# Side-chain replacements in a minibinder against a Cellulomonas ASCH domain

A protein surface that mixes greasy side chains, charged groups and exposed backbone poses an awkward chemical problem: a partner has to cover the nonpolar parts while compensating any polar group it takes away from water. The site on the ASCH domain-containing protein from Cellulomonas sp. JZ18 was such a surface, assembled from strands, loops and a piece of helix. No experiments went into this work, and all structures and binding effects are computational predictions.

Target sequence: MWADYVAAHPGVAGDEYVVDRFGDSAALSDALLEVVLAGRKRATADLVAEFAARGEPLPRIGSHWVVCDGAGRPRLVLRSTDLRIATFGAVDERFAYDEGEDDRTLDSWRREHRRYWQRTCAARGAVWSEDDEIVLERFAVVWPPEHADG

Starting binder, 66 residues: MKTEVKVAYNLDGEEKELTVEIEDLDLKDYQVSAFPKETKNGEQQLPIFGQNKKDRSLRRYYLKLD

Co-folded model of the target and the binder:
């Protein structure tokens, strides 16, 4: 995956990248990957604290992510195109739509992300707060060529 | 000890760059990221995070955008 991407785009040689999956379960990872492949999902959100807890770097503009499916197999390379910080109540309908999950509404986004962050925070012994800062990331699919955005 | 760091961010569809001075941060041990944040009253802020490369702990700095 990464080596093939670099062969086609030599200018990214030596760039750092993260290998990870969406979500916190194999089933969720597969489901969210399908939404990306369908062309609907082009944004993702996670708590600033969750990056630190997972031992993962915070993203930077142009940072790469090799996304795995639920079986741990690499499927896509993404590149960060926009990064913002927001609290839960500041996330708007446009971001919920660009994240492309469920019915793409803000109500659904709030319900599912509240459930998700309550679960992930509890798993690490923390209590989720709506004042916790969220990394709001928009991305482009850059590899493989059959799924690339342009 | 002060260190000059260039940070890149996107605001309103434009890629921008800012040089900031950060105290007591060794770039060998930390990565630096910047993330625009809009407050309730529409004021733009620029949180800047120094993340330790080994333990992923965070240091946080704030700038107010123009």
């Amino acid at each position: 995956m990464w080596a093939d991407y670099v062969a086609a785009h030599p200018g990214v040689a030596g760039d750092e990248y993260v290998v990870d999956r969406f979500g916190d379960s194999a089933a969720l990872s597969d489901a969210l990957l399908e939404v990306v492949l369908a062309g609907r999902k082009r944004a993702t959100a996670d708590l600033v604290a969750e990056f630190a807890a997972r031992g993962e770097p915070l993203p930077r503009i142009g940072s790469h992510w090799v996304v795995c499916d639920g079986a741990g197999r690499p499927r896509l390379v993404l590149r960060s195109t926009d990064l913002r910080i927001a609290t839960f109540g500041a996330v708007d309908e446009r971001f919920a739509y660009d994240e492309g999950e469920d019915d793409r509404t803000l109500d659904s986004w709030r319900r599912e992300h509240r459930r998700y962050w309550q679960r992930t925070c509890a798993a690490r012994g923390a209590v989720w707060s709506e004042d916790d800062e969220i990394v709001l990331e928009r991305f482009a699919v850059v590899w493989p060529p059959e799924h690339a955005d342009g | 000890m002060k260190t000059e760091v260039k940070v890149a961010y996107n605001l309103d569809g434009e890629e921008k760059e800012l040089t900031v001075e950060i105290e007591d941060l060794d770039l060998k041990d930390y990565q630096v990221s910047a993330f625009p944040k809009e407050t309730k009253n529409g004021e733009q802020q620029l949180p800047i995070f120094g993340q330790n490369k080994k333990d992923r702990s965070l240091r946080r700095y704030y700038l107010k955008l123009d």

In the starting model, the binder's third strand ran along the site. Its Phe35 lay against target Leu58, Pro59, Leu83, Arg84, Ile85 and Val135, and its Phe49, on the fourth strand, met target Val48, Leu58 and Ile85. Binder Lys37 and Arg60 both formed salt bridges with target Glu133. Each mutant was made from the current lead, initially this starting design, and compared with it.

## 1. R56K

According to the prediction, R56K made the binder no better or worse at holding the target. Binder Arg56, on the fifth strand, had rested against the target loop residues Gly55, Glu56 and Pro57. Lysine kept the positive charge and the contacts with Gly55 and Glu56 but lost Pro57, while binder Gln31 gained contact with target Arg60. Arginine's broad guanidinium group seemed dispensable here, and the replacement was not kept.

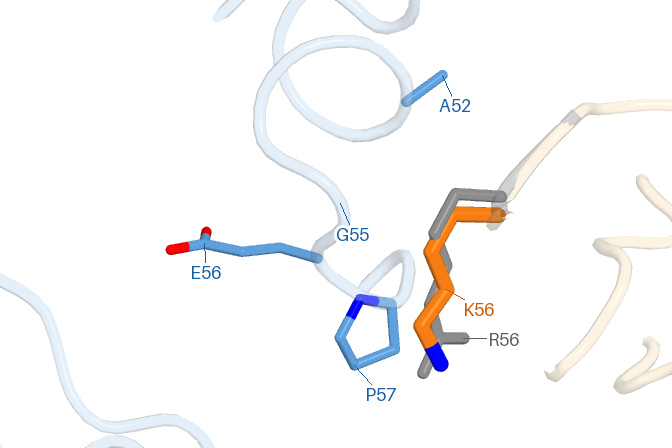
R56K beside target Gly55, Glu56 and Pro57, with the old side chain in gray, the new one in orange and target residues in blue. In every panel, a dashed line is a polar contact in that particular model; the discussion ignores those that don't recur across predictions.

## 2. L58I

With L58I in place, the binder appeared to match the current lead in predicted binding. Binder Leu58, on the fifth strand, touched the target's own Leu58. Isoleucine preserved that contact and also reached Ala52 in the target helix. The two isomers are similarly greasy and probably covered this patch about equally well. Leucine stayed.

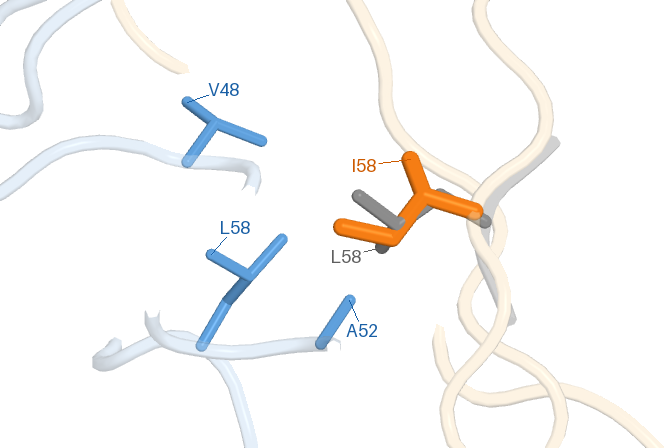
L58I with target Val48, Ala52 and Leu58.

## 3. R60Q

Against the target, the R60Q mutant was predicted to perform on par with the current lead. On the binder's fifth strand, the salt bridge from Arg60 to target Glu133 became a neutral hydrogen bond from glutamine. The charge at this position apparently added little, perhaps because binder Lys37 already paired with the same carboxylate. The lead was unchanged.

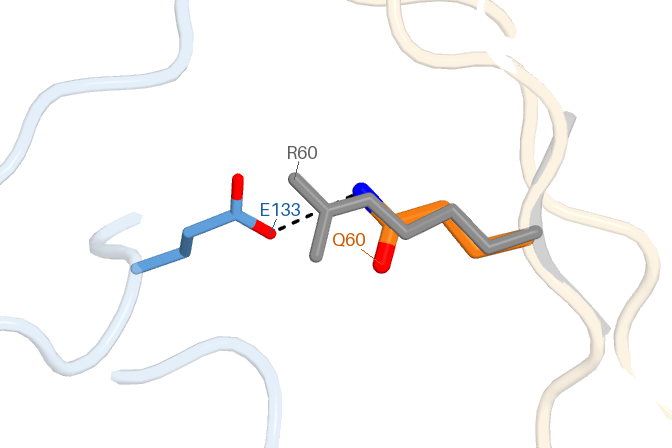
R60Q with target Glu133.

## 4. S33A

The prediction left the binder's hold on the target about the same after S33A. Serine and alanine alike only grazed target Leu58, Pro59 and Arg60 from the third strand, so the hydroxyl seemed to do little in this design. Nearby, binder Gln31 exchanged its hydrogen bond to the backbone of target Leu58 for one to target Glu16. Serine was retained.

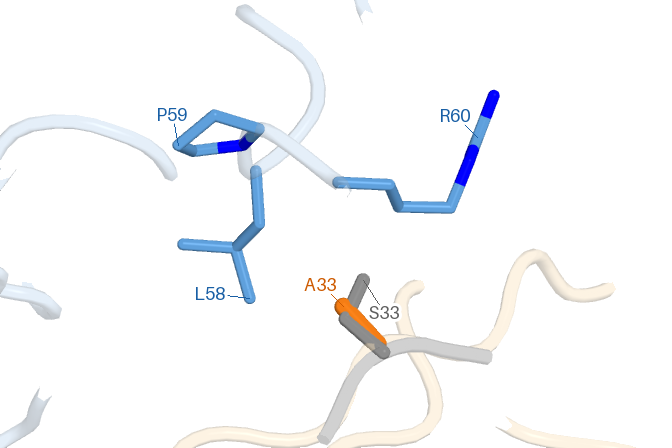
S33A with target Leu58, Pro59 and Arg60.

## 5. R60Y

With R60Y in place, the modelled binder appeared to equal the current lead. Tyrosine gave up the salt bridge made by binder Arg60 and merely brushed target Glu133. Together with the glutamine result, this suggested that the ion pair was expendable, as exposed ones often are when water solvates both partners well. Arginine remained.

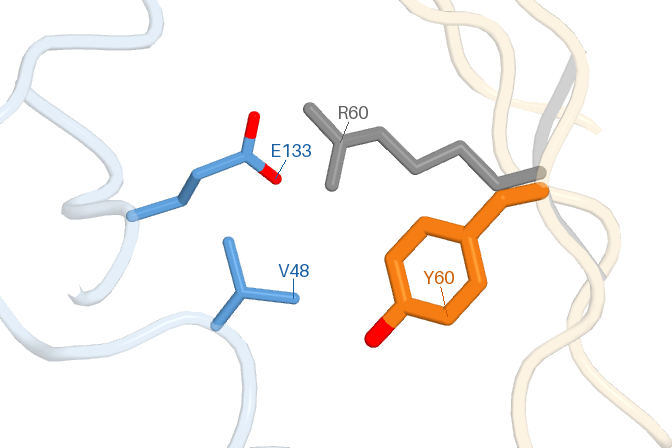
R60Y with target Val48 and Glu133.

## 6. E15Q

The E15Q mutant performed much like the current lead in the computation. Binder Glu15, on the second strand, made only glancing contact with target Ile61, as did glutamine. Exchanging a carboxylate for an amide of similar shape probably mattered little so near the edge of the interface, and the replacement was dropped.

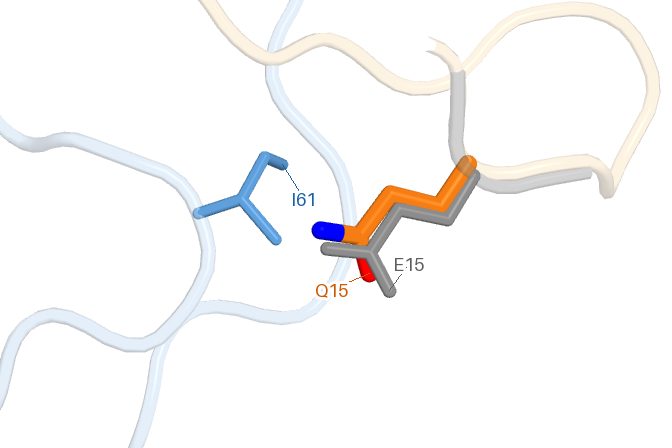
E15Q with target Ile61.

## 7. P47H

According to the prediction, P47H made the binder better at holding the target. Binder Pro47, on the fourth strand, had no consistent target contact, and histidine only skimmed target Glu133. Most of the change lay elsewhere: binder Ser33 and Arg56 gained hydrogen bonds to the backbones of target Leu58 and Gly55, respectively, while binder Phe49 lost contact with target Val48.

Histidine's own contact hardly explained the gain. Proline lacks an amide hydrogen and restricts the backbone, so its removal may have let the binder's sheet settle differently against the target loop. This mutant became the current lead.

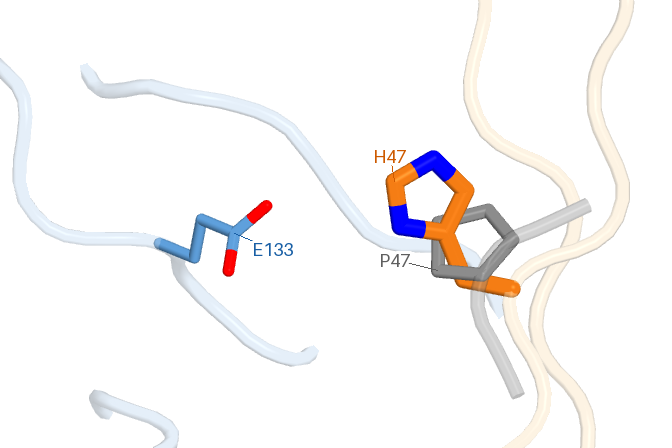
P47H with target Glu133.

## 8. P36V

With P36V in place, the binder appeared to outbind the current lead by a large predicted margin. Binder Pro36, next to Phe35 on the third strand, had made a backbone-to-backbone hydrogen bond with target Ile85. Valine kept it, added backbone bonding with target Leu83 and laid its side chain against target Arg84. Binder Glu15 also gained a salt bridge to target Arg79.

The likely explanation was better pairing between the two strands. Valine supplies the backbone NH that proline lacks, and its beta-branched side chain favors an extended conformation. P36V was carried forward alongside P47H.

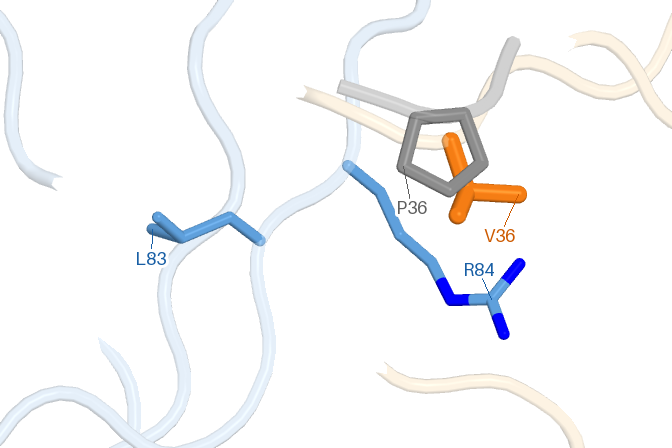
P36V with target Leu83 and Arg84.

## 9. T39L

Against the target, the T39L mutant was computed to perform on par with the current lead. Position 39 lay farther along the binder's third strand, where neither threonine nor leucine made lasting target contact. The extra nonpolar surface evidently had nothing on the target to cover, and threonine stayed.

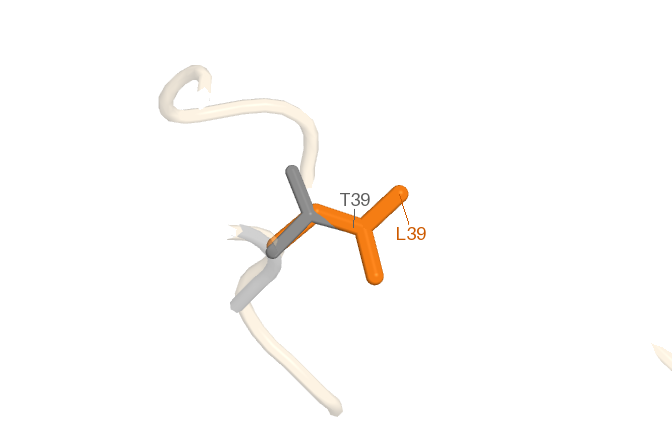
T39L, with no target residue close enough to be drawn.

## 10. Q31R

By the prediction, Q31R neither strengthened nor weakened the binder's hold. In the current lead, Gln31 on the third strand lightly touched target Glu16 and Pro57. Arginine formed a salt bridge with Glu16, lay against target Pro57 and Arg60, and hydrogen-bonded to the backbone of target Leu58. Binder Val32 gained a backbone hydrogen bond to target Arg60, while binder Arg56 lost contact with target Glu56.

The new arginine also put its positive charge close to that of target Arg60. Repulsion, along with the cost of removing water from these groups, may have offset the added contacts. The mutant did not displace the lead.

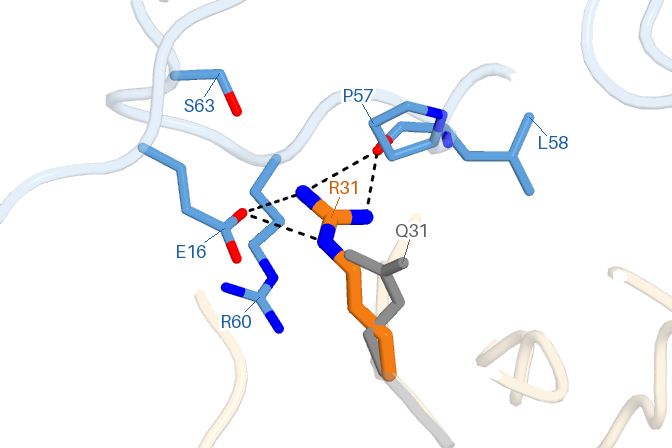
Q31R with target Glu16, Pro57, Leu58 and Arg60.

## 11. N10A

With N10A in place, predicted binding appeared level with that of the current lead. Binder Asn10, on the first strand, hydrogen-bonded to the backbone of target Thr81 and touched target Asp82. Alanine kept only the Asp82 contact. The lost bond was probably worth little more than the bonds to water that could replace it. Asparagine was retained.

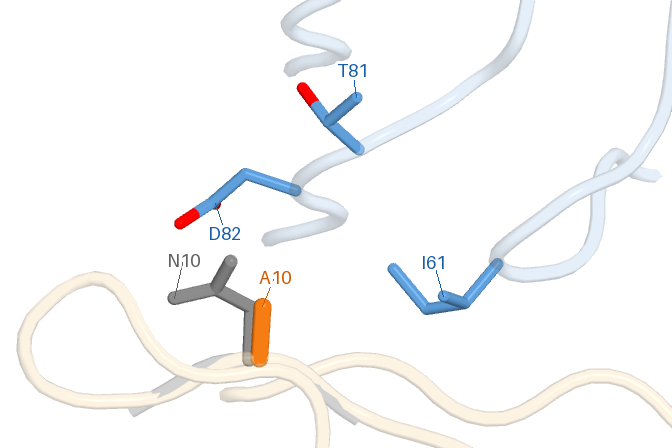
N10A with target Ile61, Thr81 and Asp82.

## 12. A8K/Q31R/R56N

Against the target, the A8K/Q31R/R56N mutant was predicted to perform better than the current lead. On the binder's first strand, Lys8 touched target Ile61 as alanine had. Binder Arg31 repeated its earlier interactions with target Glu16, Pro57, Leu58 and Arg60, including the close approach of like charges. Binder Asn56 gave up arginine's hydrogen bond to the target Gly55 backbone and its contact with Glu56, and sat against target Ala52 and Gly55.

Elsewhere, binder Val32 gained its backbone bond to target Arg60, and binder His47 met target Ile85. Binder Glu15 lost its salt bridge to target Arg79, and binder Gln51 lost contact with target Pro57. Q31R alone had made no clear difference, so the gain presumably needed at least one of the other replacements, but neither was tested alone. All three entered the lead.

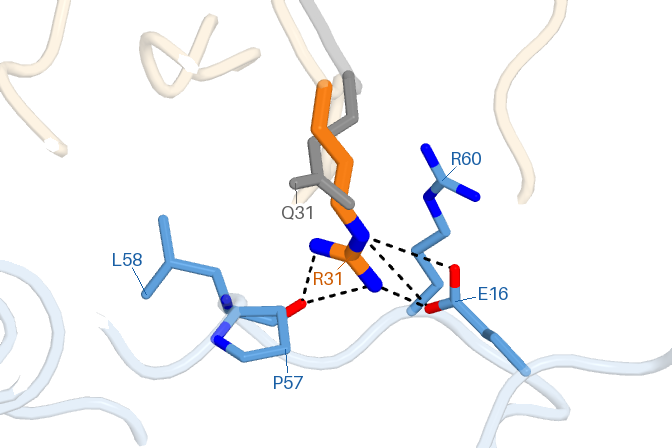
Q31R, one of the three replacements, with target Glu16, Pro57, Leu58 and Arg60.

## 13. N10A

According to the prediction, N10A left the updated lead no better or worse at holding the target. Alanine again lost the hydrogen bond to the target Thr81 backbone and kept the contact with target Asp82. Binder Glu15 recovered its salt bridge to target Arg79, while binder Ser33 lost a hydrogen bond to the backbone of target Pro59. The asparagine amide again seemed optional, though it stayed in the lead.

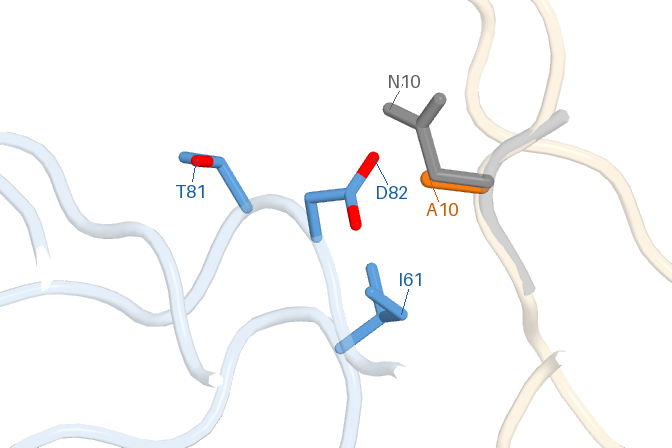
N10A with target Ile61, Thr81 and Asp82.

## 14. L11H/R31Y/L58V

With L11H/R31Y/L58V in place, the binder appeared to underperform the current lead in predicted binding. Position 11, on its first strand, had no stable target contact as either leucine or histidine. Binder Tyr31 kept only the contact with target Pro57, losing arginine's interactions with target Glu16, Leu58 and Arg60. The shorter binder Val58 no longer reached target Ala52.

Binder Ser33 gained contact with target Leu58, but binder Val32 lost its bond to target Arg60, and binder Lys37 and His47 drew away from target Ile85. A generally looser fit was a plausible cause, although no single replacement could be blamed. None was kept.

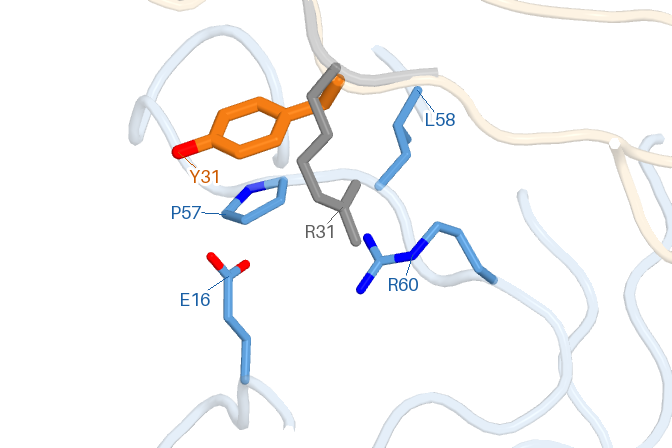
R31Y, one of the three replacements, with target Glu16, Pro57, Leu58 and Arg60.

## 15. N10A/E21L/Q45E

The N10A/E21L/Q45E mutant performed about as well as the current lead in the prediction. As before, binder Ala10 touched target Asp82 without bonding to Thr81, and binder Glu15 paired with target Arg79. Binder positions 21 and 45, on the second and fourth strands, made no persistent target contact before or after, which probably explained why moving a negative charge between them had little effect. The lead was unchanged.

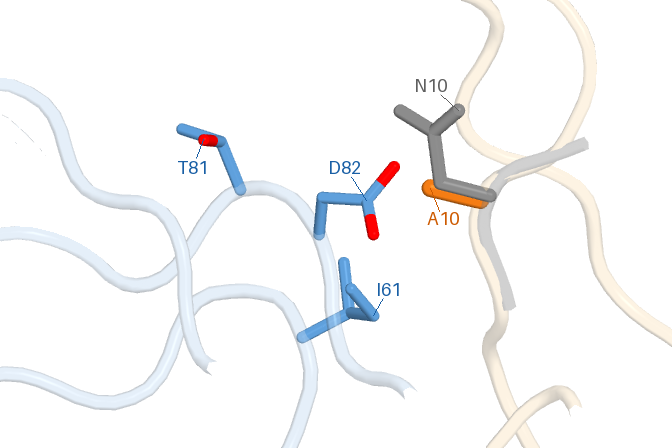
N10A, one of the three replacements, with target Ile61, Thr81 and Asp82.

## 16. F35H

According to the prediction, F35H made the binder worse at holding the target. Like phenylalanine, histidine at this third-strand position touched target Pro59, Leu83, Ile85 and Val135. It added a hydrogen bond to the Pro59 backbone but lost target Leu58 and Arg84. Binder Ser33 also lost its bonds to the backbones of target Leu58 and Pro59, and binder Lys37 lost its salt bridge to target Glu133.

The smaller, more polar imidazole probably filled this largely hydrophobic hollow less well, and the new hydrogen bond did not compensate. Phenylalanine was retained.

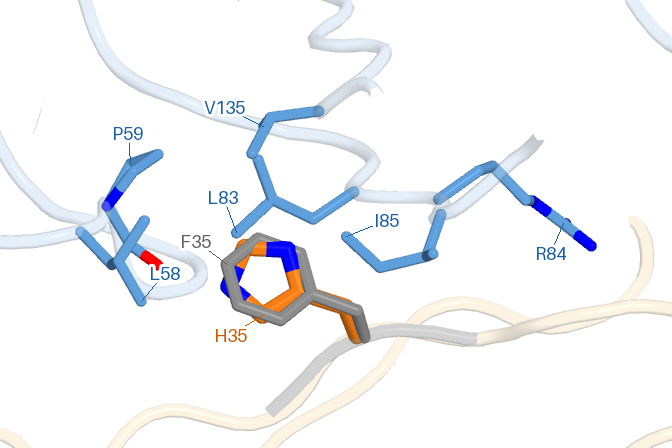
F35H with target Leu58, Pro59, Leu83, Arg84, Ile85 and Val135.

## The best design and what the target favored

The best design was mutant 12, which differed from the start by A8K/Q31R/P36V/P47H/R56N. It was predicted to bind far better than the starting design, and its interface was modelled with confidence.

Final binder: MKTEVKVKYNLDGEEKELTVEIEDLDLKDYRVSAFVKETKNGEQQLHIFGQNKKDNSLRRYYLKLD

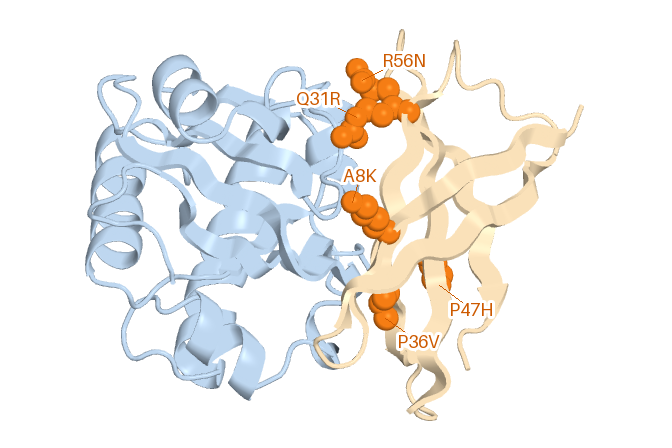
The whole final complex, with the target in pale blue, the binder in pale orange and the side chains that differ from the start as orange spheres.

The predictions favored an interface built around the binder's third strand. Position 35 was better served by a large nonpolar ring than by histidine in the hollow lined by target Leu58, Pro59, Leu83, Ile85 and Val135. Position 36 gained most from valine, a strand-forming residue whose backbone could pair with target Leu83 and Ile85. Histidine was preferred to proline at binder position 47, and the neighboring Phe49, never varied, covered target Leu58 and Ile85.

Around that core, the predictions favored Lys8, Arg31 and Asn56 as a set, with binder Ser33 and Gln51 bonding to the backbone of the target loop. Leucine and isoleucine served equally at binder position 58. Binder positions 10, 15 and 60 tolerated the loss of a hydrogen bond or a charge, and replacements away from the interface brought no evident gain. The features to avoid, by these predictions, were proline at binder positions 36 and 47, a smaller polar ring at 35, and the L11H/R31Y/L58V combination.